Editing a minibinder against a Stenotrophomonas aldehyde-activating protein

Target, the aldehyde-activating protein of Stenotrophomonas sp. HMWF003: MLRANCLCGSTILTLKGAPVARAICHCSTCRDFYASAMLSATAWNAEAVEVEQATTTVFQHPHKQLSKTFCSGCGDVLFGTNRLGMRVVPNALVARALGGALTEPFAPTMHLFYRDRIVDVIDALPKFLDGWDGPTYDAASA

Starting minibinder, 64 residues: NQEEEEEAFYALAKLIAKLIQEAAEAGDKELAEILTAIMYKLMNEHRKKKKNKGDDDDVQDLLF

In silico complex, binder last:
């Protein structure tokens, strides 16, 4: 069980158990919706993510079955909710709760939709070009 | 029919997501890895079907 909070401290998440998935997503949807070059996050079954002390706002994506829940006070994104009903918690929040580092069992294991990337990332993780598995990016062949 | 297939896909994916969590919490790493691989294949096959029908919903937002 991990307790994490928005930047101002007024909204608290409790993360119970284990995430369903851990990844860095490069797709344009995540990039645009979360206002970041890529989304490093853990995905959770909704019942594993509890919200306390919250004045939060929900923004619904205008064209996708996707919303984000953020602190009404500081604007910090607590989680997104996708079409499977997963709660997607940004790793910035998790790292802050862990003292500034992203440790196991939360560290990402892969890059998703790497074909859509706007930044190159140099690490040892597999970089799936077009989804959650399948062909990977190989810098040596570029 | 197509609507029933769509509903069946989401029900199955949600069930697999719960089983992944349960296996991880039980410390059964091998089962969690197997279920995860099945989930990824299921999601990629679903996306292929949507693209083959010319659907402009690219369904990138299944897990993230």
């Amino acid at each position: 069980m991990l307790r994490a909070n928005c930047l101002c401290g007024s909204t608290i998440l409790t993360l119970k158990g284990a995430p369903v998935a851990r990844a860095i997503c490069h797709c344009s949807t995540c990039r645009d919706f979360y206002a970041s070059a890529m989304l490093s996050a853990t995905a959770w079954n909704a019942e594993a993510v509890e919200v306390e002390q919250a004045t939060t706002t929900v923004f619904q994506h205008p064209h996708k079955q996707l919303s984000k829940t953020f602190c009404s006070g500081c604007g910090d994104v607590l989680f997104g909710t996708n079409r499977l009903g997963m709660r997607v918690v940004p790793n910035a929040l998790v790292a802050r709760a862990l003292g500034g580092a992203l440790t196991e069992p939360f560290a990402p294991t892969m890059h998703l939709f790497y074909r859509d990337r706007i930044v190159d990332v140099i690490d040892a993780l597999p970089k799936f070009l077009d989804g959650w598995d399948g062909p990977t990016y190989d810098a040596a062949s570029a | 029919n197509q609507e029933e297939e769509e509903e069946a896909f989401y029900a199955l994916a949600k069930l697999i997501a719960k089983l992944i969590q349960e296996a991880a919490e039980a410390g059964d790493k091998e089962l969690a890895e197997i279920l995860t691989a099945i989930m990824y294949k299921l999601m990629n096959e679903h996306r292929k079907k949507k693209k083959n029908k010319g659907d402009d919903d690219d369904v990138q937002d299944l897990l993230f």

The binder met the target through two helices and a C-terminal loop. Helix 1 lay against target Val20, Asn45 and Leu84, while helix 2 covered target Trp132. The loop paired its aspartates with target Lys64 and Arg83 and ended in a hydrophobic tail, Leu62 to Phe64. All structures and outcomes here were computed, and none was confirmed by experiment.

The first variant, M43I/F64M, was predicted to be tolerated. In helix 2, Ile43 kept little of the methionine's contact with target Trp132. At the binder's tip, Phe64 had occupied a mostly nonpolar pocket that included target Ala23, Ala41 and Val88, whereas Met64 lay against target Cys27, Thr29, Cys30 and Phe113. The pose shifted, and a new salt bridge from binder Lys41 to target Asp133 may have helped offset the losses. The starting sequence remained the best design so far.

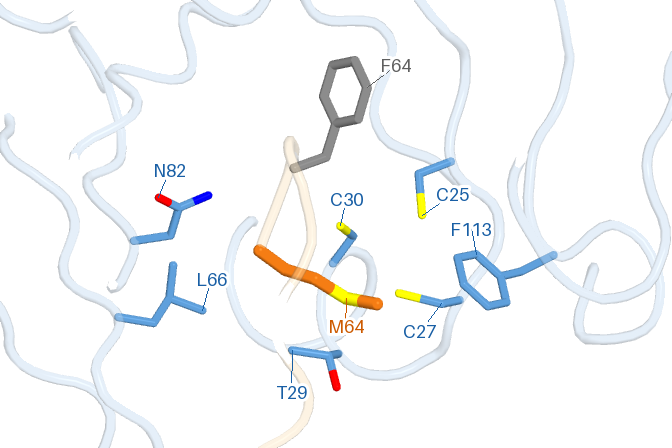
F64M is shown near target Cys27, Thr29, Cys30 and Phe113, with the old side chain gray, the new one orange and target residues blue. The close-ups each come from a single predicted structure, whose polar contacts are dashed; only those that persist from model to model count as bonds in the text.

F64K left computed binding about level and was not kept. The lysine also abandoned the phenylalanine's pocket, a poor environment for a charge. It settled by target Cys27, Thr29 and Cys30 and made a backbone hydrogen bond to target Asn82. The end of the loop seemed to have an alternative resting place.

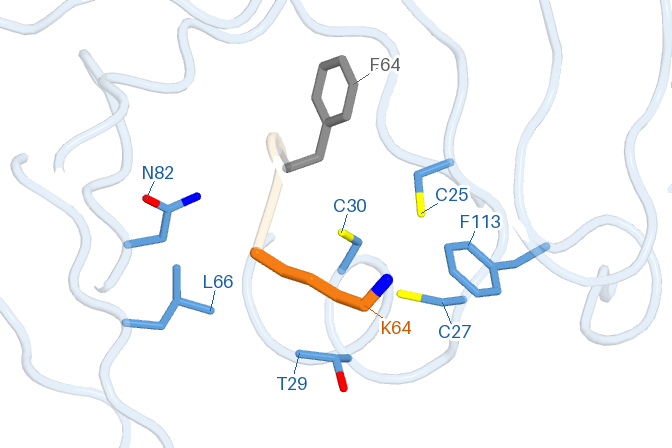
F64K is shown with target Cys27, Thr29, Cys30 and Asn82.

Q60K/L63I was disfavored by the calculation and dropped. In the loop, Lys60 turned the glutamine's hydrogen bond with target Asp116 into a salt bridge. Binder Ile63 still reached target Asn82 and Trp132 but lost the leucine's contacts with Ala21 and Met86. Isoleucine branches closer to the backbone, and a poorer fit may have outweighed the new charge pair, although neither edit was tried alone.

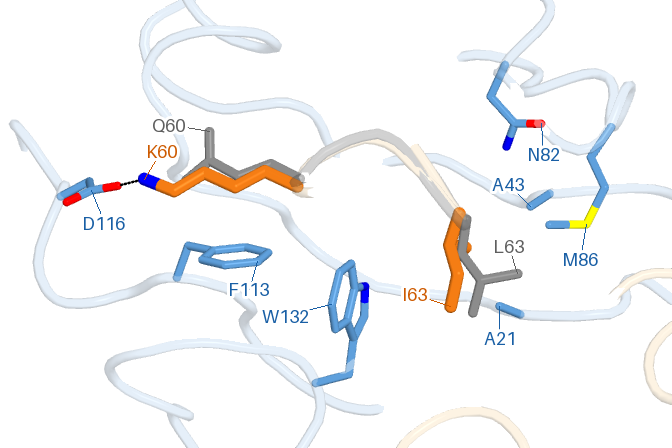
Q60K/L63I is shown among target Ala21, Asn82, Met86, Asp116 and Trp132.

With R47W, in helix 2, predicted binding hardly moved. Arg47 had rested against target Phe113 and Trp132 and hydrogen-bonded to the backbone of Asp130. The tryptophan kept both aromatic neighbors and touched Asp130 without that bond, apparently an even trade. Arginine stayed.

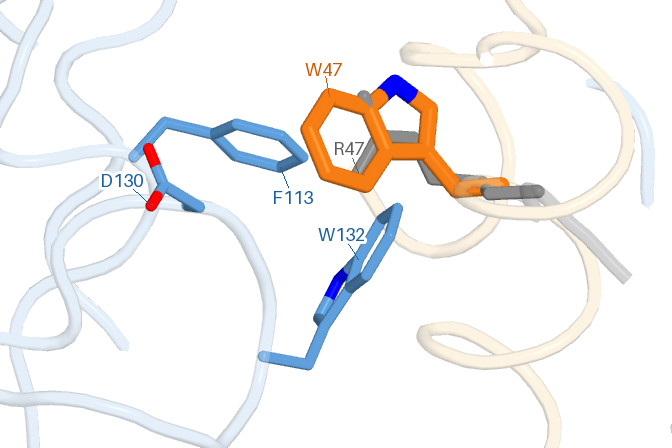
R47W appears beside target Phe113, Asp130 and Trp132.

A17R sent computed binding sharply down and was discarded. Ala17, in helix 1, had sat against target Val20, its backbone hydrogen-bonded to target Asn45. The arginine retained both partners, reached target Met86 and bonded to the backbone of target Leu84, so the contacts did not explain the loss. Possibly a long, charged side chain was costly to accommodate where the helix ran close to the target.

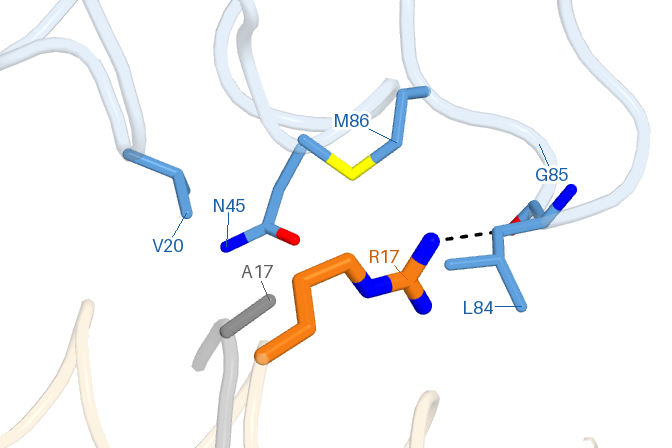
A17R is drawn with target Val20, Asn45, Leu84 and Met86.

F64M on its own was predicted to be tolerated. The methionine again exchanged the nonpolar pocket for the patch around target Cys27 and Phe113, and binder Gln60 lost its hold on those residues. Since the outcome matched the first variant, M43I had probably mattered little there. The best design so far was unchanged.

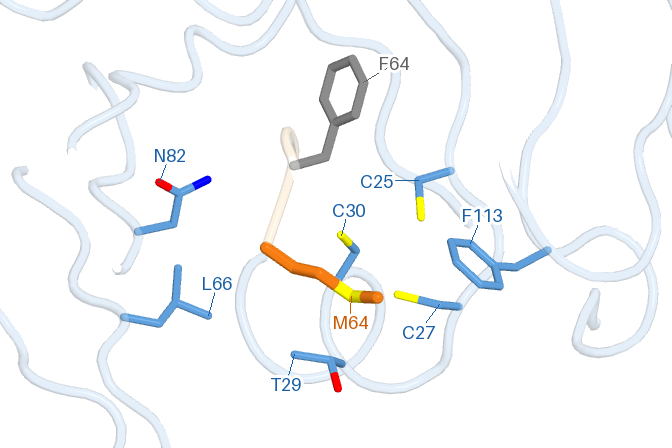
F64M is drawn near target Cys27, Thr29, Cys30 and Phe113.

The calculation strongly disfavored A17Y/Y40V, and both edits were dropped. Binder Tyr17 added contacts with target Leu84 and Met86. In helix 2, Val40 kept target Trp132 and gained Asp133 but lost the tyrosine's contact with Met110. Binder Lys50 also came near the like charge of target Arg83. Bulk at position 17 was a plausible cause given A17R, but removing the ring at position 40 could also have contributed.

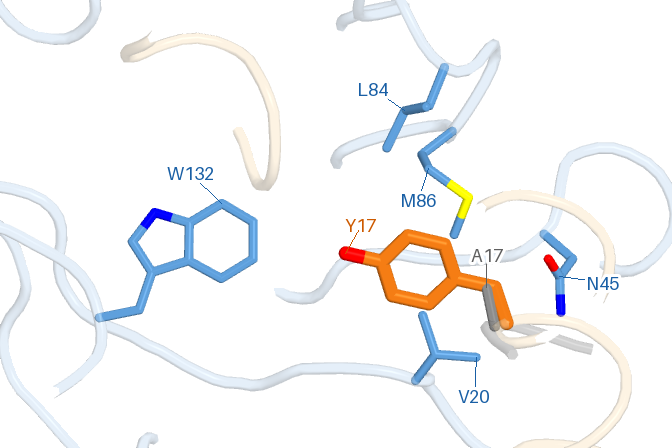
A17Y is shown among target Val20, Asn45, Leu84 and Met86.

D57E made no clear difference to computed binding and was not adopted. The longer loop residue gave up the aspartate's salt bridge to target Arg83 and formed a backbone hydrogen bond to target Lys64. That bridge seemed dispensable, perhaps because binder Asp61 also paired with Arg83.

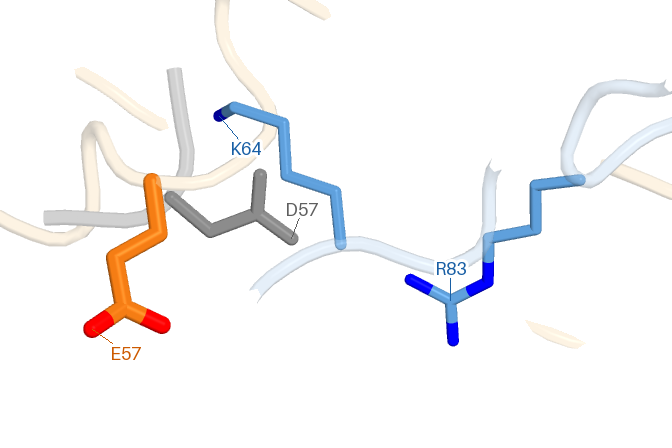
D57E appears with target Lys64 and Arg83.

E25M, in helix 1, was neutral in the calculation. Methionine lay against target Gly17 just as glutamate had. A glycine offers little surface for a hydrophobic side chain to bury, which may be why nothing was gained. The edit was not carried forward.

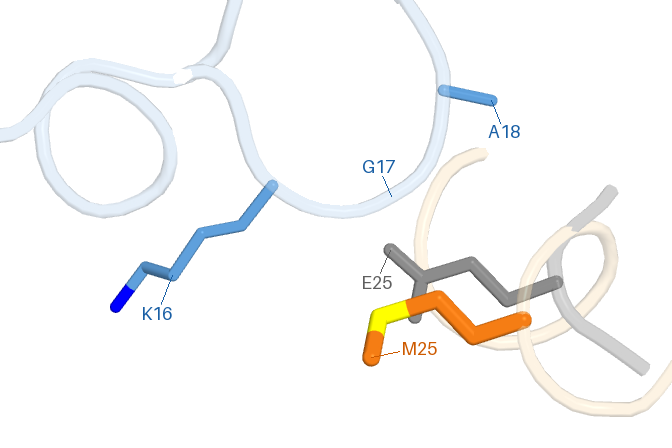
E25M is shown beside target Lys16, Gly17 and Ala18.

Y10W/L63Y was predicted to be severely damaging and was rejected. Trp10, in helix 1, kept the tyrosine's contacts with target Arg83 and Leu84. In the loop, Tyr63 held the leucine's partners and extended to target Val20 and Leu84. Meanwhile, binder Ala13 lost touch with Leu84, and binder Ala17 and Ile20 with Val20. The larger residue at 63 may have crowded helix 1 off its seat, though the tryptophan's share could not be separated.

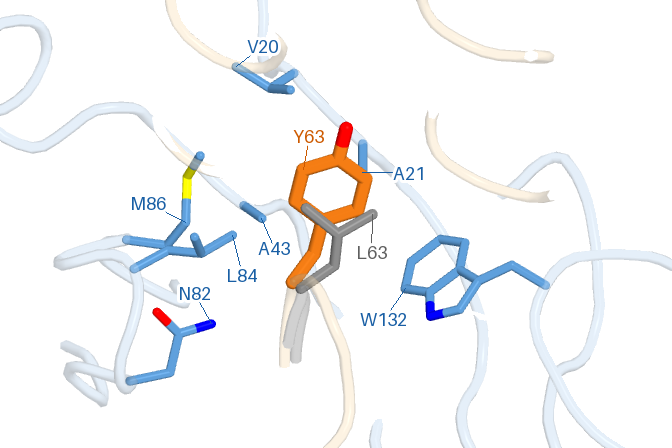
L63Y is drawn among target Val20, Ala21, Leu84, Met86 and Trp132.

Computed binding went down with Y10Q/K14F, both in helix 1. Gln10 still met target Leu84 but no longer lay against Arg83, and Phe14 scarcely reached the Leu84 side that the lysine had covered. Thinner packing over this target loop was a likely explanation, with either edit potentially responsible. Neither was kept.

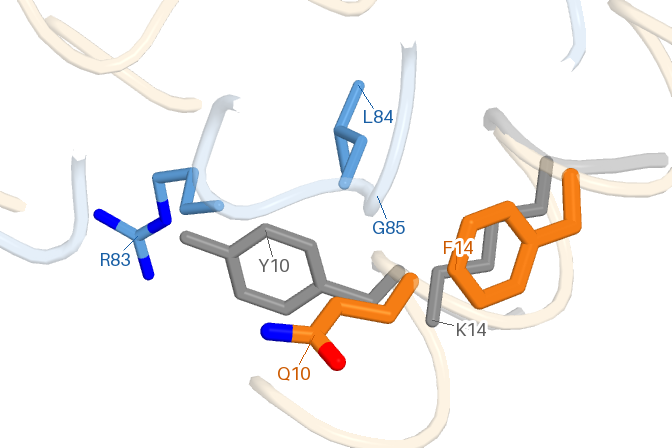
Y10Q/K14F appears next to target Arg83, Leu84 and Gly85.

A17L/Q21L was heavily disfavored by the calculation and set aside. Binder Leu17 touched target Val20 and Met86, but the hydrogen bonds to target Asn45 from the position 17 backbone and from Gln21 disappeared. Along the same helix, Lys18 lost its salt bridge to target Glu47, and Ile20 parted from target Val20. This again suggested limited room at position 17, here confounded with the loss of the glutamine's amide.

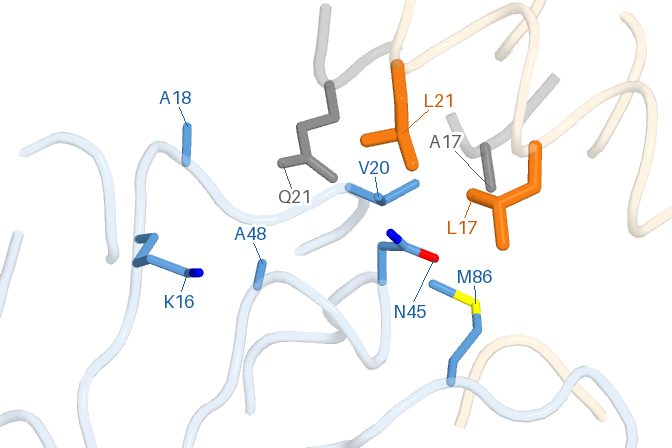
A17L/Q21L is shown with target Val20, Asn45 and Met86.

F64V was predicted to be tolerated. The small valine left the phenylalanine's pocket and touched target Thr29 and Cys30, while binder Glu7 gained a salt bridge to target Arg83. With methionine, lysine and valine all performing about like phenylalanine, filling that pocket appeared optional. The starting sequence was still the best design so far.

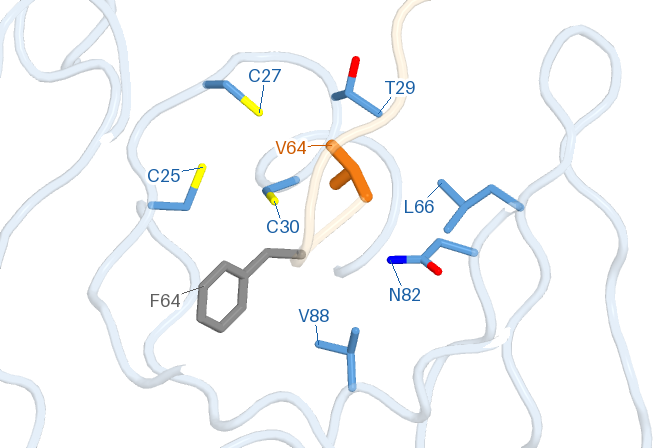
F64V is drawn with target Thr29, Cys30 and Val88.

Computed binding held roughly steady with Q60V, which was not retained. Valine lost the glutamine's contacts with target Cys27 and Phe113 and its hydrogen bond to Asp116, and only grazed Thr29. Neighboring binder Asp61 picked up target Phe113 and a hydrogen bond to Trp132, suggesting that the loop could rearrange to compensate.

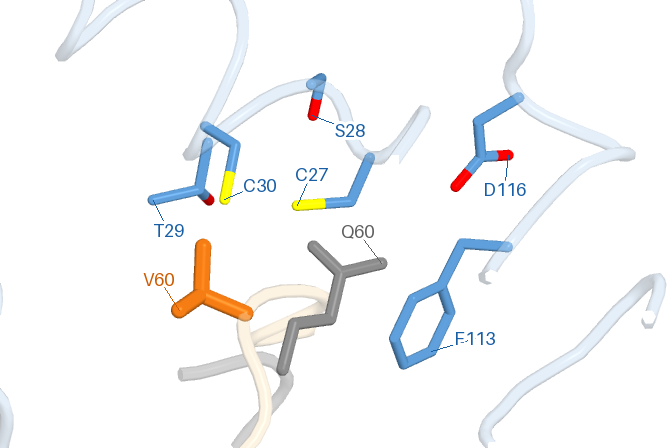
Q60V appears near target Cys27, Thr29, Phe113 and Asp116.

A13L/E25N was predicted to be advantageous and became the best design so far. In helix 1, Leu13 met target Leu84 as alanine had, but with more nonpolar surface to offer. Asn25 only brushed target Gly17 and Ala18. Elsewhere, binder Gln21 settled against target Asn45, and binder Gln60 hydrogen-bonded to the backbone of target Thr29. Fuller burial of Leu84 was a reasonable explanation, but neither edit was isolated.

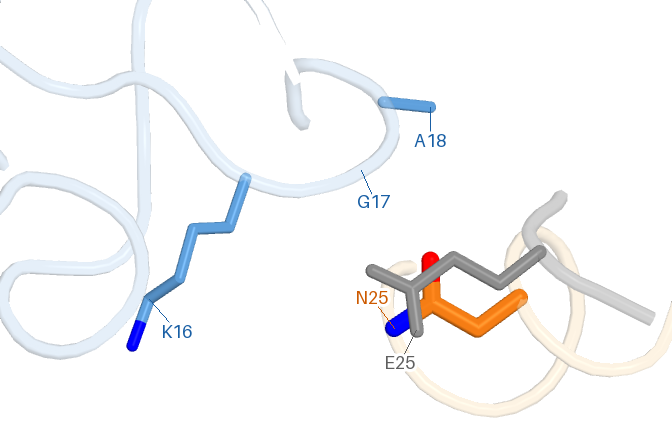
E25N is shown alongside target Lys16, Gly17 and Ala18.

Adding M39F to that design sent computed binding up, and the edit was kept. Met39, in helix 2, had made only a glancing contact with target Val20. The phenylalanine reached target Leu84, which binder Leu13 also touched, and its rigid ring plausibly helped close a hydrophobic cluster there. Binder Asn44 also gained a hydrogen bond to the backbone of target Trp132.

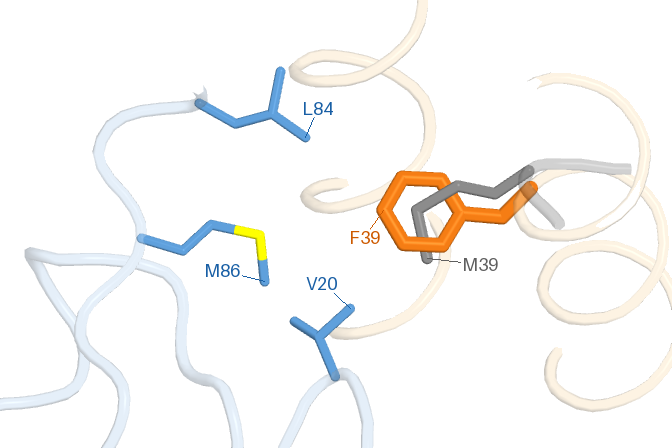
M39F is drawn with target Val20, Leu84 and Met86.

The best design overall carried A13L/E25N/M39F. The calculation strongly favored it over the start, and its interface was predicted with confidence.

Final sequence: NQEEEEEAFYALLKLIAKLIQEAANAGDKELAEILTAIFYKLMNEHRKKKKNKGDDDDVQDLLF

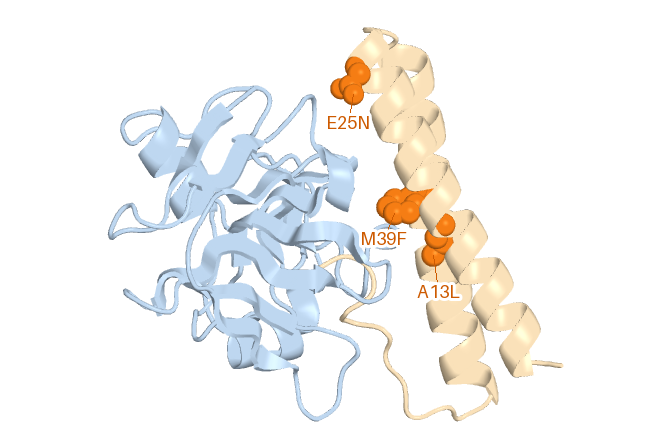
The whole final complex is shown with the target pale blue, the binder pale orange and the A13L/E25N/M39F side chains as orange spheres.

Taken together, the predictions favored a binder that surrounded target Leu84 with nonpolar surface. Phenylalanine at binder position 39 had the most direct support, while Leu13 was favored in combination with Asn25, which finally hydrogen-bonded to the backbone of target Ala18. Binder Tyr10, Lys14 and Leu62 completed the cover over Leu84. The favored design also kept a small Ala17 against target Val20, a polar Gln21 for target Asn45, a positive Lys18 for target Glu47, and leucine at 63. Binder Tyr40, Met43 and Arg47 supplied aromatic or long side chains around target Trp132, and loop aspartates faced target Lys64 and Arg83.

The calculation was permissive toward the single edits at binder positions 25, 47, 57, 60 and 64. It argued most clearly against enlarging Ala17 and, on evidence from paired edits only, against reshaping Leu63 or thinning the packing from positions 10 and 14. Added contacts did not by themselves raise predicted binding; the favored design added hydrophobic bulk near target Leu84 while leaving helix 1 seated on target Val20 and Asn45.